Engineer: Which part of the target does this antibody cover?

Analyst: It covers a helical face where lysines alternate with greasy side chains, plus the loops beside it. The target is a helix-turn-helix transcriptional regulator from Vibrio parahaemolyticus. The structures are predicted, and every verdict on binding is derived from those models, not from measurement.

Engineer: These are the sequences, with residues numbered sequentially along each chain.
Target: MELSKPTKLLATGKVLELLGVSRSSLDKLGQDGKFPKPLRVVKNRNSWPDSEVRMMILVFSSDASDDVIKSKVKEIEEARKGLI
Starting antibody, VH and VL: VH: DVQLQESGPSLVKPSQTLSLTCSVTGDSITSDDWSWIRKFPGNRLEYMGYVFESGSAYYNPSLKSRISITRDTSKNQYYLDLNSVTTEDTATYYCANDELAYWGQGTLVTVSA VL: DIVLTQSPATLSVTPGNSVSLSCRASQSVYVFLHWYQQKSHESPRLLIKFAKMLESGIPSRFSGSGSGTDFTLSINSVETEDFGMYFCQQDQLLPYTFGGGTKLEIK

In silico complex, binder last:
Amino acid sequence: MELSKPTKLLATGKVLELLGVSRSSLDKLGQDGKFPKPLRVVKNRNSWPDSEVRMMILVFSSDASDDVIKSKVKEIEEARKGLI
Amino acid sequence: DVQLQESGPSLVKPSQTLSLTCSVTGDSITSDDWSWIRKFPGNRLEYMGYVFESGSAYYNPSLKSRISITRDTSKNQYYLDLNSVTTEDTATYYCANDELAYWGQGTLVTVSA
Amino acid sequence: DIVLTQSPATLSVTPGNSVSLSCRASQSVYVFLHWYQQKSHESPRLLIKFAKMLESGIPSRFSGSGSGTDFTLSINSVETEDFGMYFCQQDQLLPYTFGGGTKLEIK
Repeated sequence: MELSKPTKLLATGKVLELLGVSRSSLDKLGQDGKFPKPLRVVKNRNSWPDSEVRMMILVFSSDASDDVIKSKVKEIEEARKGLI
Repeated sequence: DVQLQESGPSLVKPSQTLSLTCSVTGDSITSDDWSWIRKFPGNRLEYMGYVFESGSAYYNPSLKSRISITRDTSKNQYYLDLNSVTTEDTATYYCANDELAYWGQGTLVTVSA
Repeated sequence: DIVLTQSPATLSVTPGNSVSLSCRASQSVYVFLHWYQQKSHESPRLLIKFAKMLESGIPSRFSGSGSGTDFTLSINSVETEDFGMYFCQQDQLLPYTFGGGTKLEIK
């Protein structure tokens, strides 16, 4: 999937709105390795790149198995490290 | 609880600059990106562009040389300026948030001599 | 630009019947296709996001399906308040684009 706009960081509230889930559900997804861990760009504020959230929306919409979801999350988190 | 409201002139002469304001209440404009969309007679919708949280903007290439979108965080407002208008710019103009889930009521701007 | 083609342009229906509206994209937008309703003298109202996710507060008689290039909005048992314009919109690729709309009118 190609992204159509510059990457921006989304706060928790925006992510909940886009995914249509509760805070507890998002926390559970993260605990289970089914959603990328947040970035801590600002003290006490979780954020996620918009591109990663949209990728997860695509993955969730595809009826992917838990194994596929967890693998995509690992791929996303590894991509963060590979930016040199 | 987020509300948007457009304001500005309803009539603009050809070659002038169309200037509109979007007032946002219920949230800070620094918490989202904010868009302008217009609807021409005949129900054709056009995405015009948006302003980032940082104050930078994206413009539809079809409008690139004529459009400016800016913001004033102290007033919780953002703005559309469209230069050198023609009668083909007659449309209802809407402000909206990034994912186009919250829209203003729209304002009809007529470009006429 | 990604072109969204909506069909039919006008759909006449008796209240109580069900309808389906089509949106076809000129290239894949994956699931990044959204549906809006616009009644006379109102702003657009988001109905369905990401092809099939019902927006909060929207009646369950609305549903969306499809992915890639072919998308459908379905209204089960149309009610009188459903008459108006329906637009699809994609946000996969800038500039975002809208379909030409389908007018749903009373038969």
What holds the starting complex together?

Analyst: In the model, VH brings acids to the target's lysines. Asp32 and Glu99 form salt bridges with Lys14, Asp33 with Lys8, and Asp98 with Lys5 and Lys8. VH Tyr50 rests on Lys5, Phe52 on Pro6, and Tyr102 hydrogen-bonds to Glu17. On the VL side, Phe50 packs against the target's Leu18 and Ile57, Tyr30 and Val31 against Leu58, and Asp91 pairs with Arg54. This is the first working design.

Engineer: Trial 1 is the replacement L93W in CDR-L3 of VL. How does predicted affinity change?

Analyst: Predicted affinity holds about steady, and the working design stays as it is. VL Leu93 packs on the target's Ser4, and Trp93 does the same. A small, polar serine probably offers little for the extra aromatic bulk to grip.

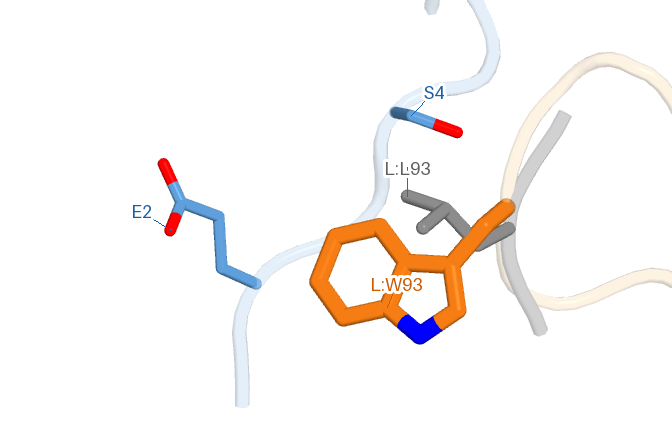
VL L93W near the target's Glu2 and Ser4, with the old side chain in gray, the new one in orange and the target's residues in blue. Each close-up shows one of several predicted models, with close polar atoms joined by dashes; the text follows the consensus of the predictions, so the two can differ.

Engineer: Trial 2 pairs D33N in CDR-H1 of VH with F32L in CDR-L1 of VL. Does the pair tighten or loosen the modelled complex?

Analyst: It loosens it, by a large margin, so neither replacement is kept. VH Asp33 packs on the target's Lys8 and forms a salt bridge with it, while VL Phe32 packs on Met1 and Arg54. With both changed, the model no longer settles on a trustworthy pose, so the new contacts can't be read. Asparagine gives up a charge and leucine an aromatic ring, but the pair can't show which loss matters.

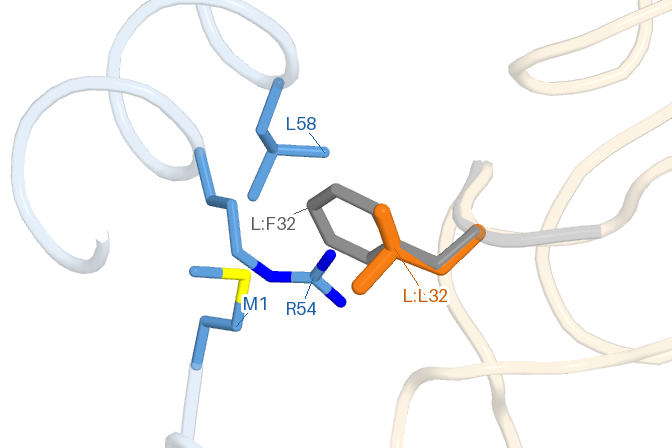
VL F32L, laid onto the earlier design's pose, near the target's Met1, Arg54 and Leu58.

Engineer: Trial 3 is F52Q in CDR-H2 of VH. What is the predicted consequence for binding?

Analyst: Enhanced binding, and Gln52 joins the working design. VH Phe52 packs on the target's Pro6, whereas Gln52 only grazes it. A contact shrinks while the prediction improves, so the contacts don't explain this gain.

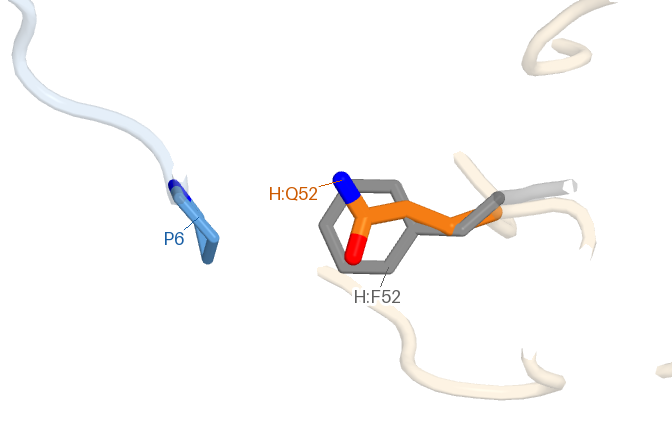
VH F52Q near the target's Pro6.

Engineer: Trial 4 makes two replacements in CDR-L2 of VL, F50V and K52L. Do they improve predicted binding, or are they a liability?

Analyst: Together they're a serious liability in the prediction, and the working design stands. VL Phe50 packs on the target's Leu18 and Ile57, and Lys52 lightly touches Ser61. The variant has no pose reliable enough to interpret. Valine offers those greasy neighbours less surface than phenylalanine, which may contribute, but Lys52 changes too.

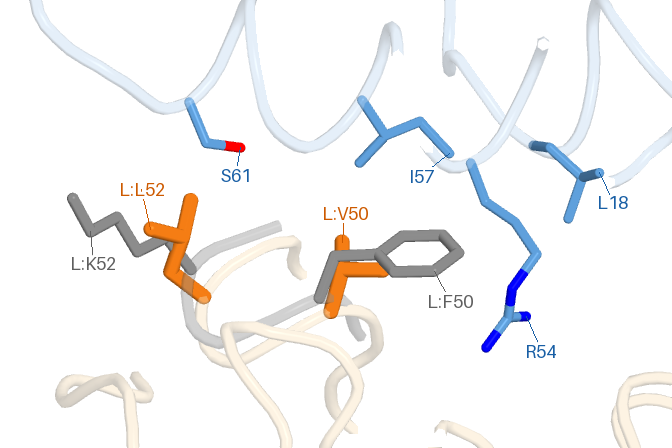
VL F50V and K52L near the target's Leu18, Arg54, Ile57 and Ser61.

Engineer: Trial 5 combines Y50F in CDR-H2 of VH with Y30F in CDR-L1 of VL. Would this variant plausibly outcompete the working design?

Analyst: No, it would plausibly lose, and by a wide predicted margin; both tyrosines stay. Yet the contacts look much the same: VH Phe50 still packs on the target's Lys5, VL Phe30 still packs on Leu58, and VH Gln52 now packs on Pro6. Each replacement removes only a hydroxyl, and neither tyrosine shows a hydrogen bond to the target beforehand. The contacts leave this drop unexplained.

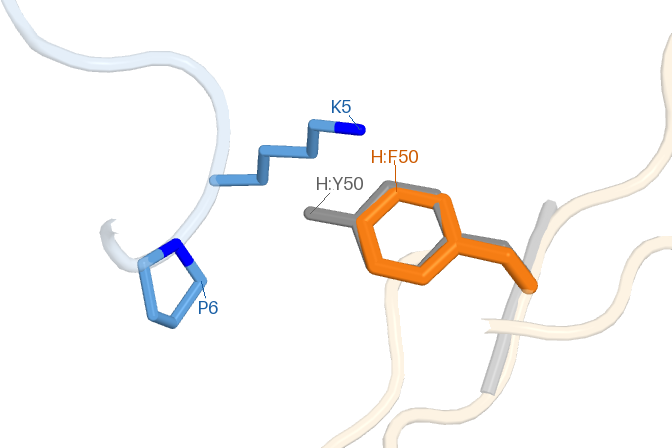
VH Y50F near the target's Lys5 and Pro6.

Engineer: Trial 6 makes two replacements in VH, D33Q in CDR-H1 and E99Y in CDR-H3. How does the variant bind compared with the working design?

Analyst: It is predicted to bind more tightly, and both replacements are carried forward. VH Gln33 keeps its packing on the target's Lys8 but loses the salt bridge. Glu99 gives up its salt bridge with Lys14; Tyr99 still packs on Leu18 and gains a hydrogen bond to Asp50. Elsewhere, VH Tyr50 and VL Leu94 lose their packing on Lys5. Tyrosine, both aromatic and polar, probably suits a spot shared by a leucine and an acid, though the pair doesn't isolate its effect.

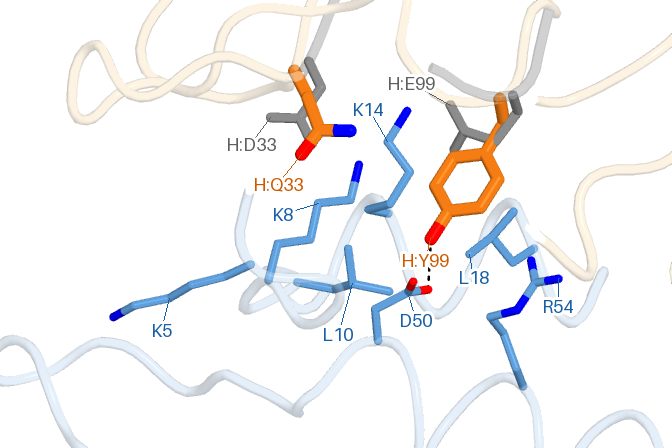
VH D33Q and E99Y near the target's Lys8, Lys14, Leu18 and Asp50.

Engineer: Trial 7 is Y99W, at that same CDR-H3 position of VH. Where does predicted affinity go?

Analyst: Predicted affinity falls, so Tyr99 remains. Trp99 still packs on the target's Leu18 and adds Glu17, but the hydrogen bond to Asp50 is gone. New contacts also appear elsewhere, including a salt bridge from VH Asp27 to Lys14, without rescuing the prediction. As this is a single replacement, the lost hydrogen bond is a likely reason.

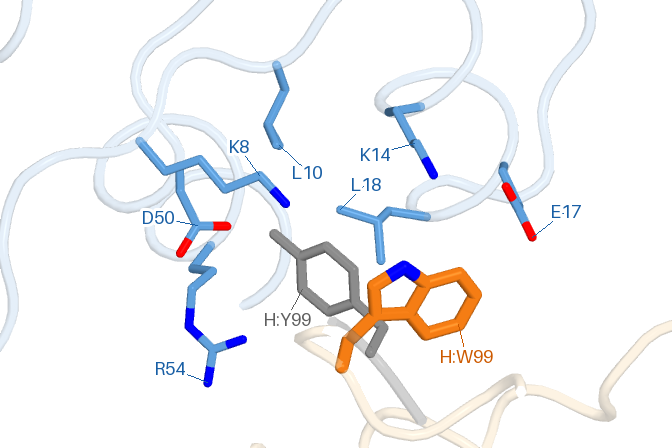
VH Y99W near the target's Lys14, Glu17, Leu18 and Asp50.

Engineer: Trial 8 pairs Q33W in CDR-H1 of VH with D91Y in CDR-L3 of VL. Does the modelled complex tighten or loosen?

Analyst: It loosens greatly, and neither replacement is kept. VH Trp33 packs on the target's Pro6 as well as Lys8, so contact there actually grows. VL Tyr91 keeps its backbone hydrogen bond to Arg54 and packs on it, but the salt bridge is lost. Removing a negative charge opposite an arginine plausibly hurts, though Trp33 can't be cleared.

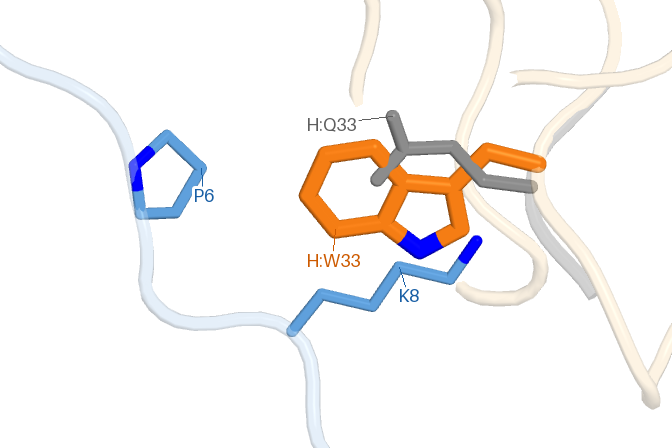
VH Q33W near the target's Pro6 and Lys8.

Engineer: Trial 9 makes two neighbouring replacements in CDR-H3 of VH, A101D and Y102T. What is the predicted result for binding?

Analyst: Enhanced binding, and both enter the working design. VH Ala101 has no steady contact with the target, while Asp101 forms a salt bridge with Lys14, despite sitting near the like-charged Glu17. Tyr102 gives up its hydrogen bond to Glu17, and Thr102 makes no steady contact. VH Asp32 also lets go of Lys14. The new acid opposite a lysine probably helps, but the two replacements aren't separated.

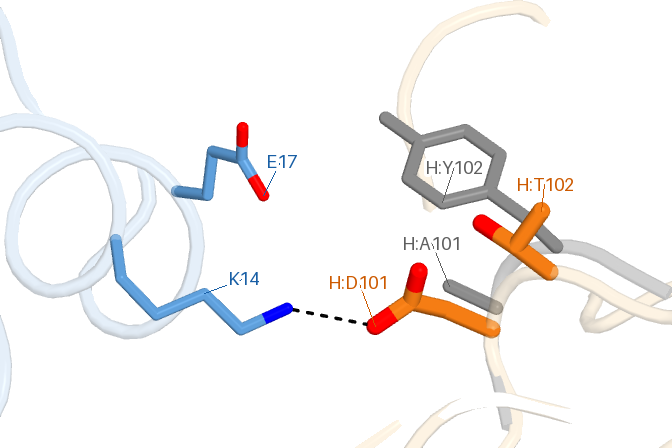
VH A101D and Y102T near the target's Lys14 and Glu17.

Engineer: Trial 10 combines N97R in CDR-H3 of VH with F50Y in CDR-L2 of VL. Improvement or liability?

Analyst: A liability, and a large one by prediction; the working design is unchanged. VH Asn97 only brushes the target's Lys14. Arg97 forms a salt bridge with Glu17 but places a second positive charge close to Lys14. VL Tyr50 still packs on Leu18 and Ile57, as Phe50 does. Repulsion from Lys14 may be to blame, but the added hydroxyl on VL residue 50 can't be ruled out.

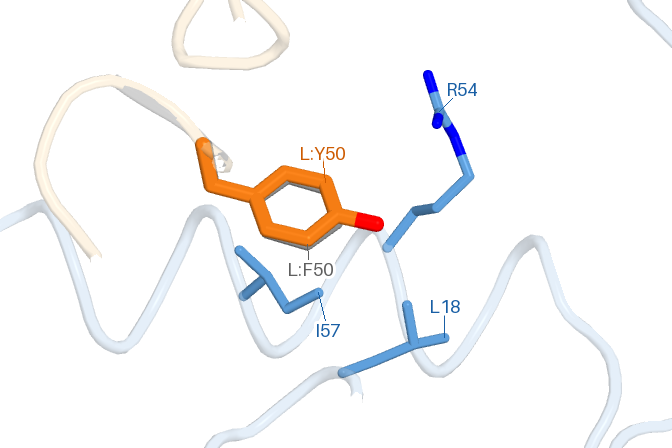
VL F50Y near the target's Leu18, Arg54 and Ile57.

Engineer: Trial 11 is Y96N in CDR-L3 of VL. Would it plausibly outcompete the working design?

Analyst: Plausibly not; the two look evenly matched in the prediction, and Tyr96 stays. It hydrogen-bonds to the target's Lys5, while Asn96 makes no steady contact. That bond may matter little because VH Asp98 already holds Lys5 by charge.

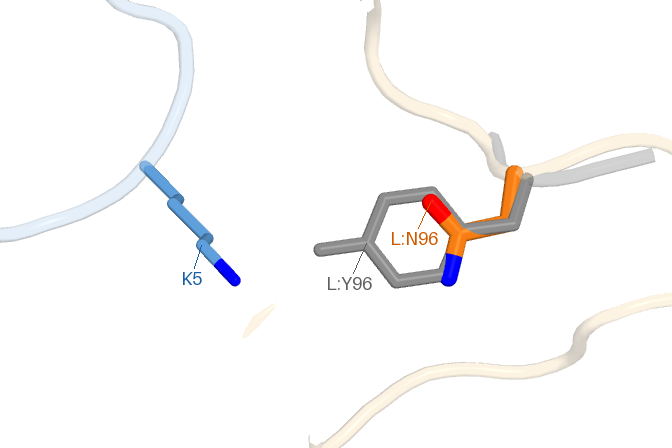
VL Y96N near the target's Lys5.

Engineer: Trial 12 is Y50L in CDR-H2 of VH. How does it bind compared with the working design?

Analyst: It is predicted to bind about equally well, so nothing changes. VH Tyr50 packs on the target's Lys5, and Leu50 has no steady contact. In exchange, VH Tyr99 packs on Lys8 and VL Leu93 on Ser4, which may offset the loss.

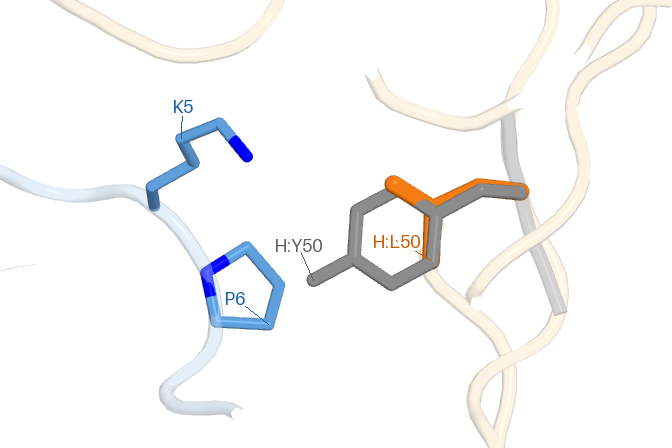
VH Y50L near the target's Lys5 and Pro6.

Engineer: Trial 13 pairs D101Y in CDR-H3 of VH with K52R in CDR-L2 of VL. What happens to predicted affinity?

Analyst: Predicted affinity falls, and both original residues stay. VH Asp101 loses its salt bridge with the target's Lys14; Tyr101 packs on Glu17 instead. VL Arg52 gains a hydrogen bond to the backbone of Ser61, which Lys52 merely grazes. Losing the negative charge opposite Lys14 is the likelier cause, though the pair leaves some doubt.

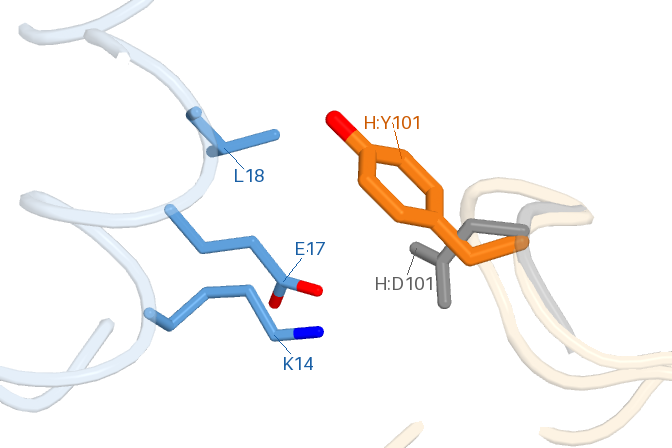
VH D101Y near the target's Lys14, Glu17 and Leu18.

Engineer: Trial 14 makes two replacements in VL, V31W in CDR-L1 and K49V in the framework. Tighter or looser?

Analyst: Much looser in the model, so neither is adopted. VL Val31 packs on the target's Leu58, and the Lys49 side chain hydrogen-bonds to the backbone of Glu17. The variant yields no dependable pose. Valine's side chain can't form that hydrogen bond, which may contribute, but the bulky tryptophan is equally suspect.

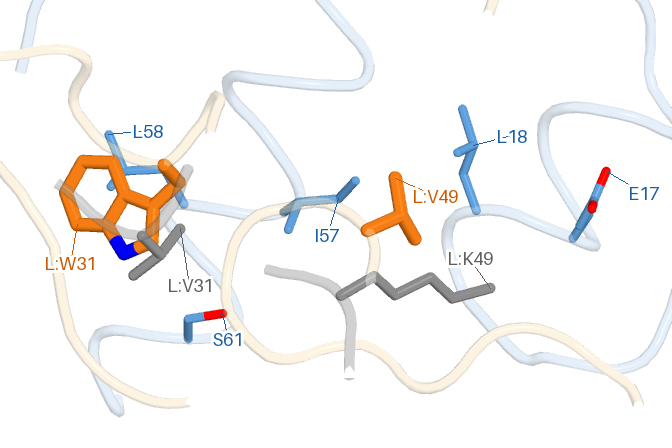
VL V31W and K49V near the target's Glu17, Ile57, Leu58 and Ser61.

Engineer: Trial 15 combines F50E in CDR-L2 of VL with L93V in CDR-L3. What is the predicted binding consequence?

Analyst: Greatly reduced binding, and the working design holds. VL Phe50 packs on the target's Leu18 and Ile57; Glu50 keeps only Ile57. Residue 93 has no steady contact before or after, and VL Met53 gains packing on Gly20. A charged side chain is probably a poor match for a leucine and an isoleucine, although the trial doesn't strictly isolate it.

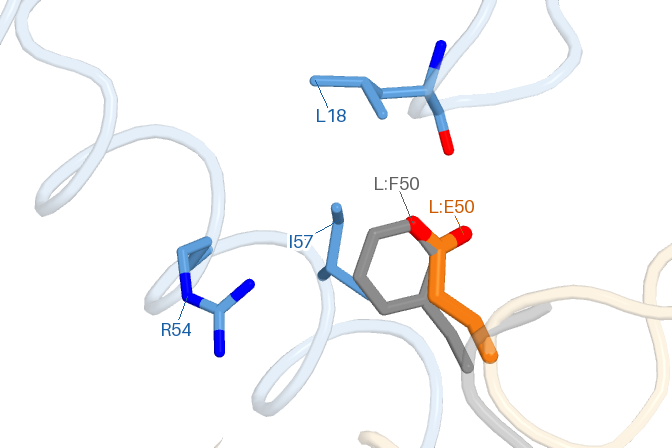
VL F50E near the target's Leu18, Arg54 and Ile57.

Engineer: Trial 16 makes two replacements in VL, Y30Q in CDR-L1 and L93I in CDR-L3. Do they help predicted binding or harm it?

Analyst: Neither; they're about neutral in the prediction, and the working design stays. VL Gln30 still packs on the target's Leu58, as Tyr30 does, which may be enough. Residue 93 again has no steady contact either way.

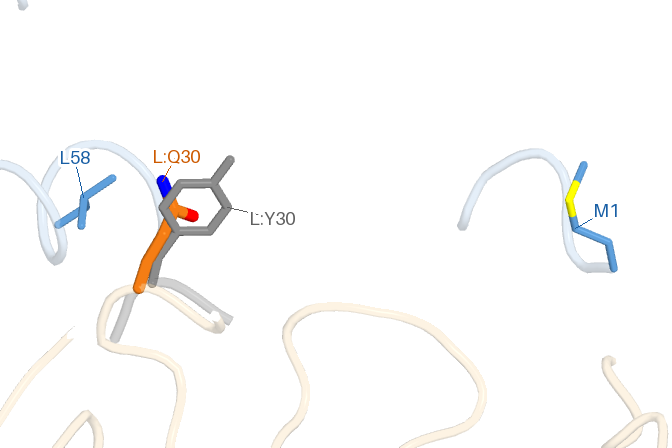
VL Y30Q near the target's Met1 and Leu58.

Engineer: That was the last trial. Which design finishes on top?

Analyst: The one set in trial 9, carrying D33Q, F52Q, E99Y, A101D and Y102T, all in VH. It is predicted to bind far better than the starting antibody.
Best design: VH: DVQLQESGPSLVKPSQTLSLTCSVTGDSITSDQWSWIRKFPGNRLEYMGYVQESGSAYYNPSLKSRISITRDTSKNQYYLDLNSVTTEDTATYYCANDYLDTWGQGTLVTVSA VL: DIVLTQSPATLSVTPGNSVSLSCRASQSVYVFLHWYQQKSHESPRLLIKFAKMLESGIPSRFSGSGSGTDFTLSINSVETEDFGMYFCQQDQLLPYTFGGGTKLEIK

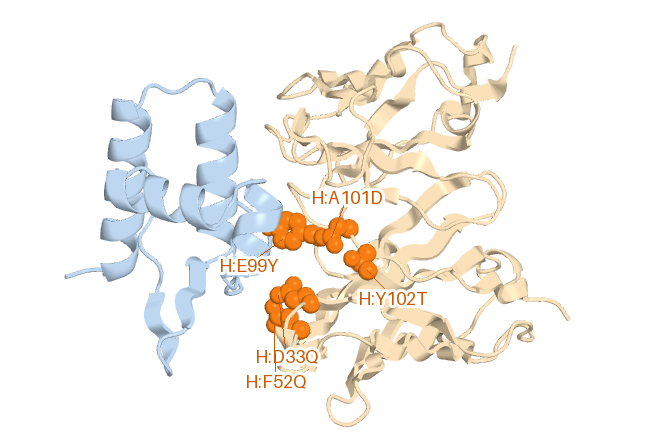
The whole final complex, with the target in pale blue, the binder in pale orange and the side chains that differ from the start as orange spheres.

Engineer: So what does this target want from a binder?

Analyst: The predictions favor acids facing its lysines. In the best design, VH Asp98 engages Lys5 and Lys8, Asp32 engages Lys8, and Asp101 engages Lys14. More charge isn't always better, though: VH residue 33 does well as glutamine, in a pair, while asparagine and tryptophan there both sit in failed pairs.

At VH residue 99, they favor tyrosine, which packs on Leu18 and hydrogen-bonds to Asp50; tryptophan alone does worse. At VL residue 50, they favor phenylalanine against Leu18 and Ile57. Valine, tyrosine and glutamate all accompany large predicted losses, though always alongside another replacement.

VL Asp91, opposite Arg54, and VL Lys49, on the backbone of Glu17, look worth keeping, with the same caveat. The places to experiment are VL residues 93 and 96 and VH residue 50, where single replacements are predicted to be neutral. What to avoid is extra positive charge near Lys14, and trusting contact counts alone: F52Q gains while losing contact, and trial 5 fails with its contacts intact.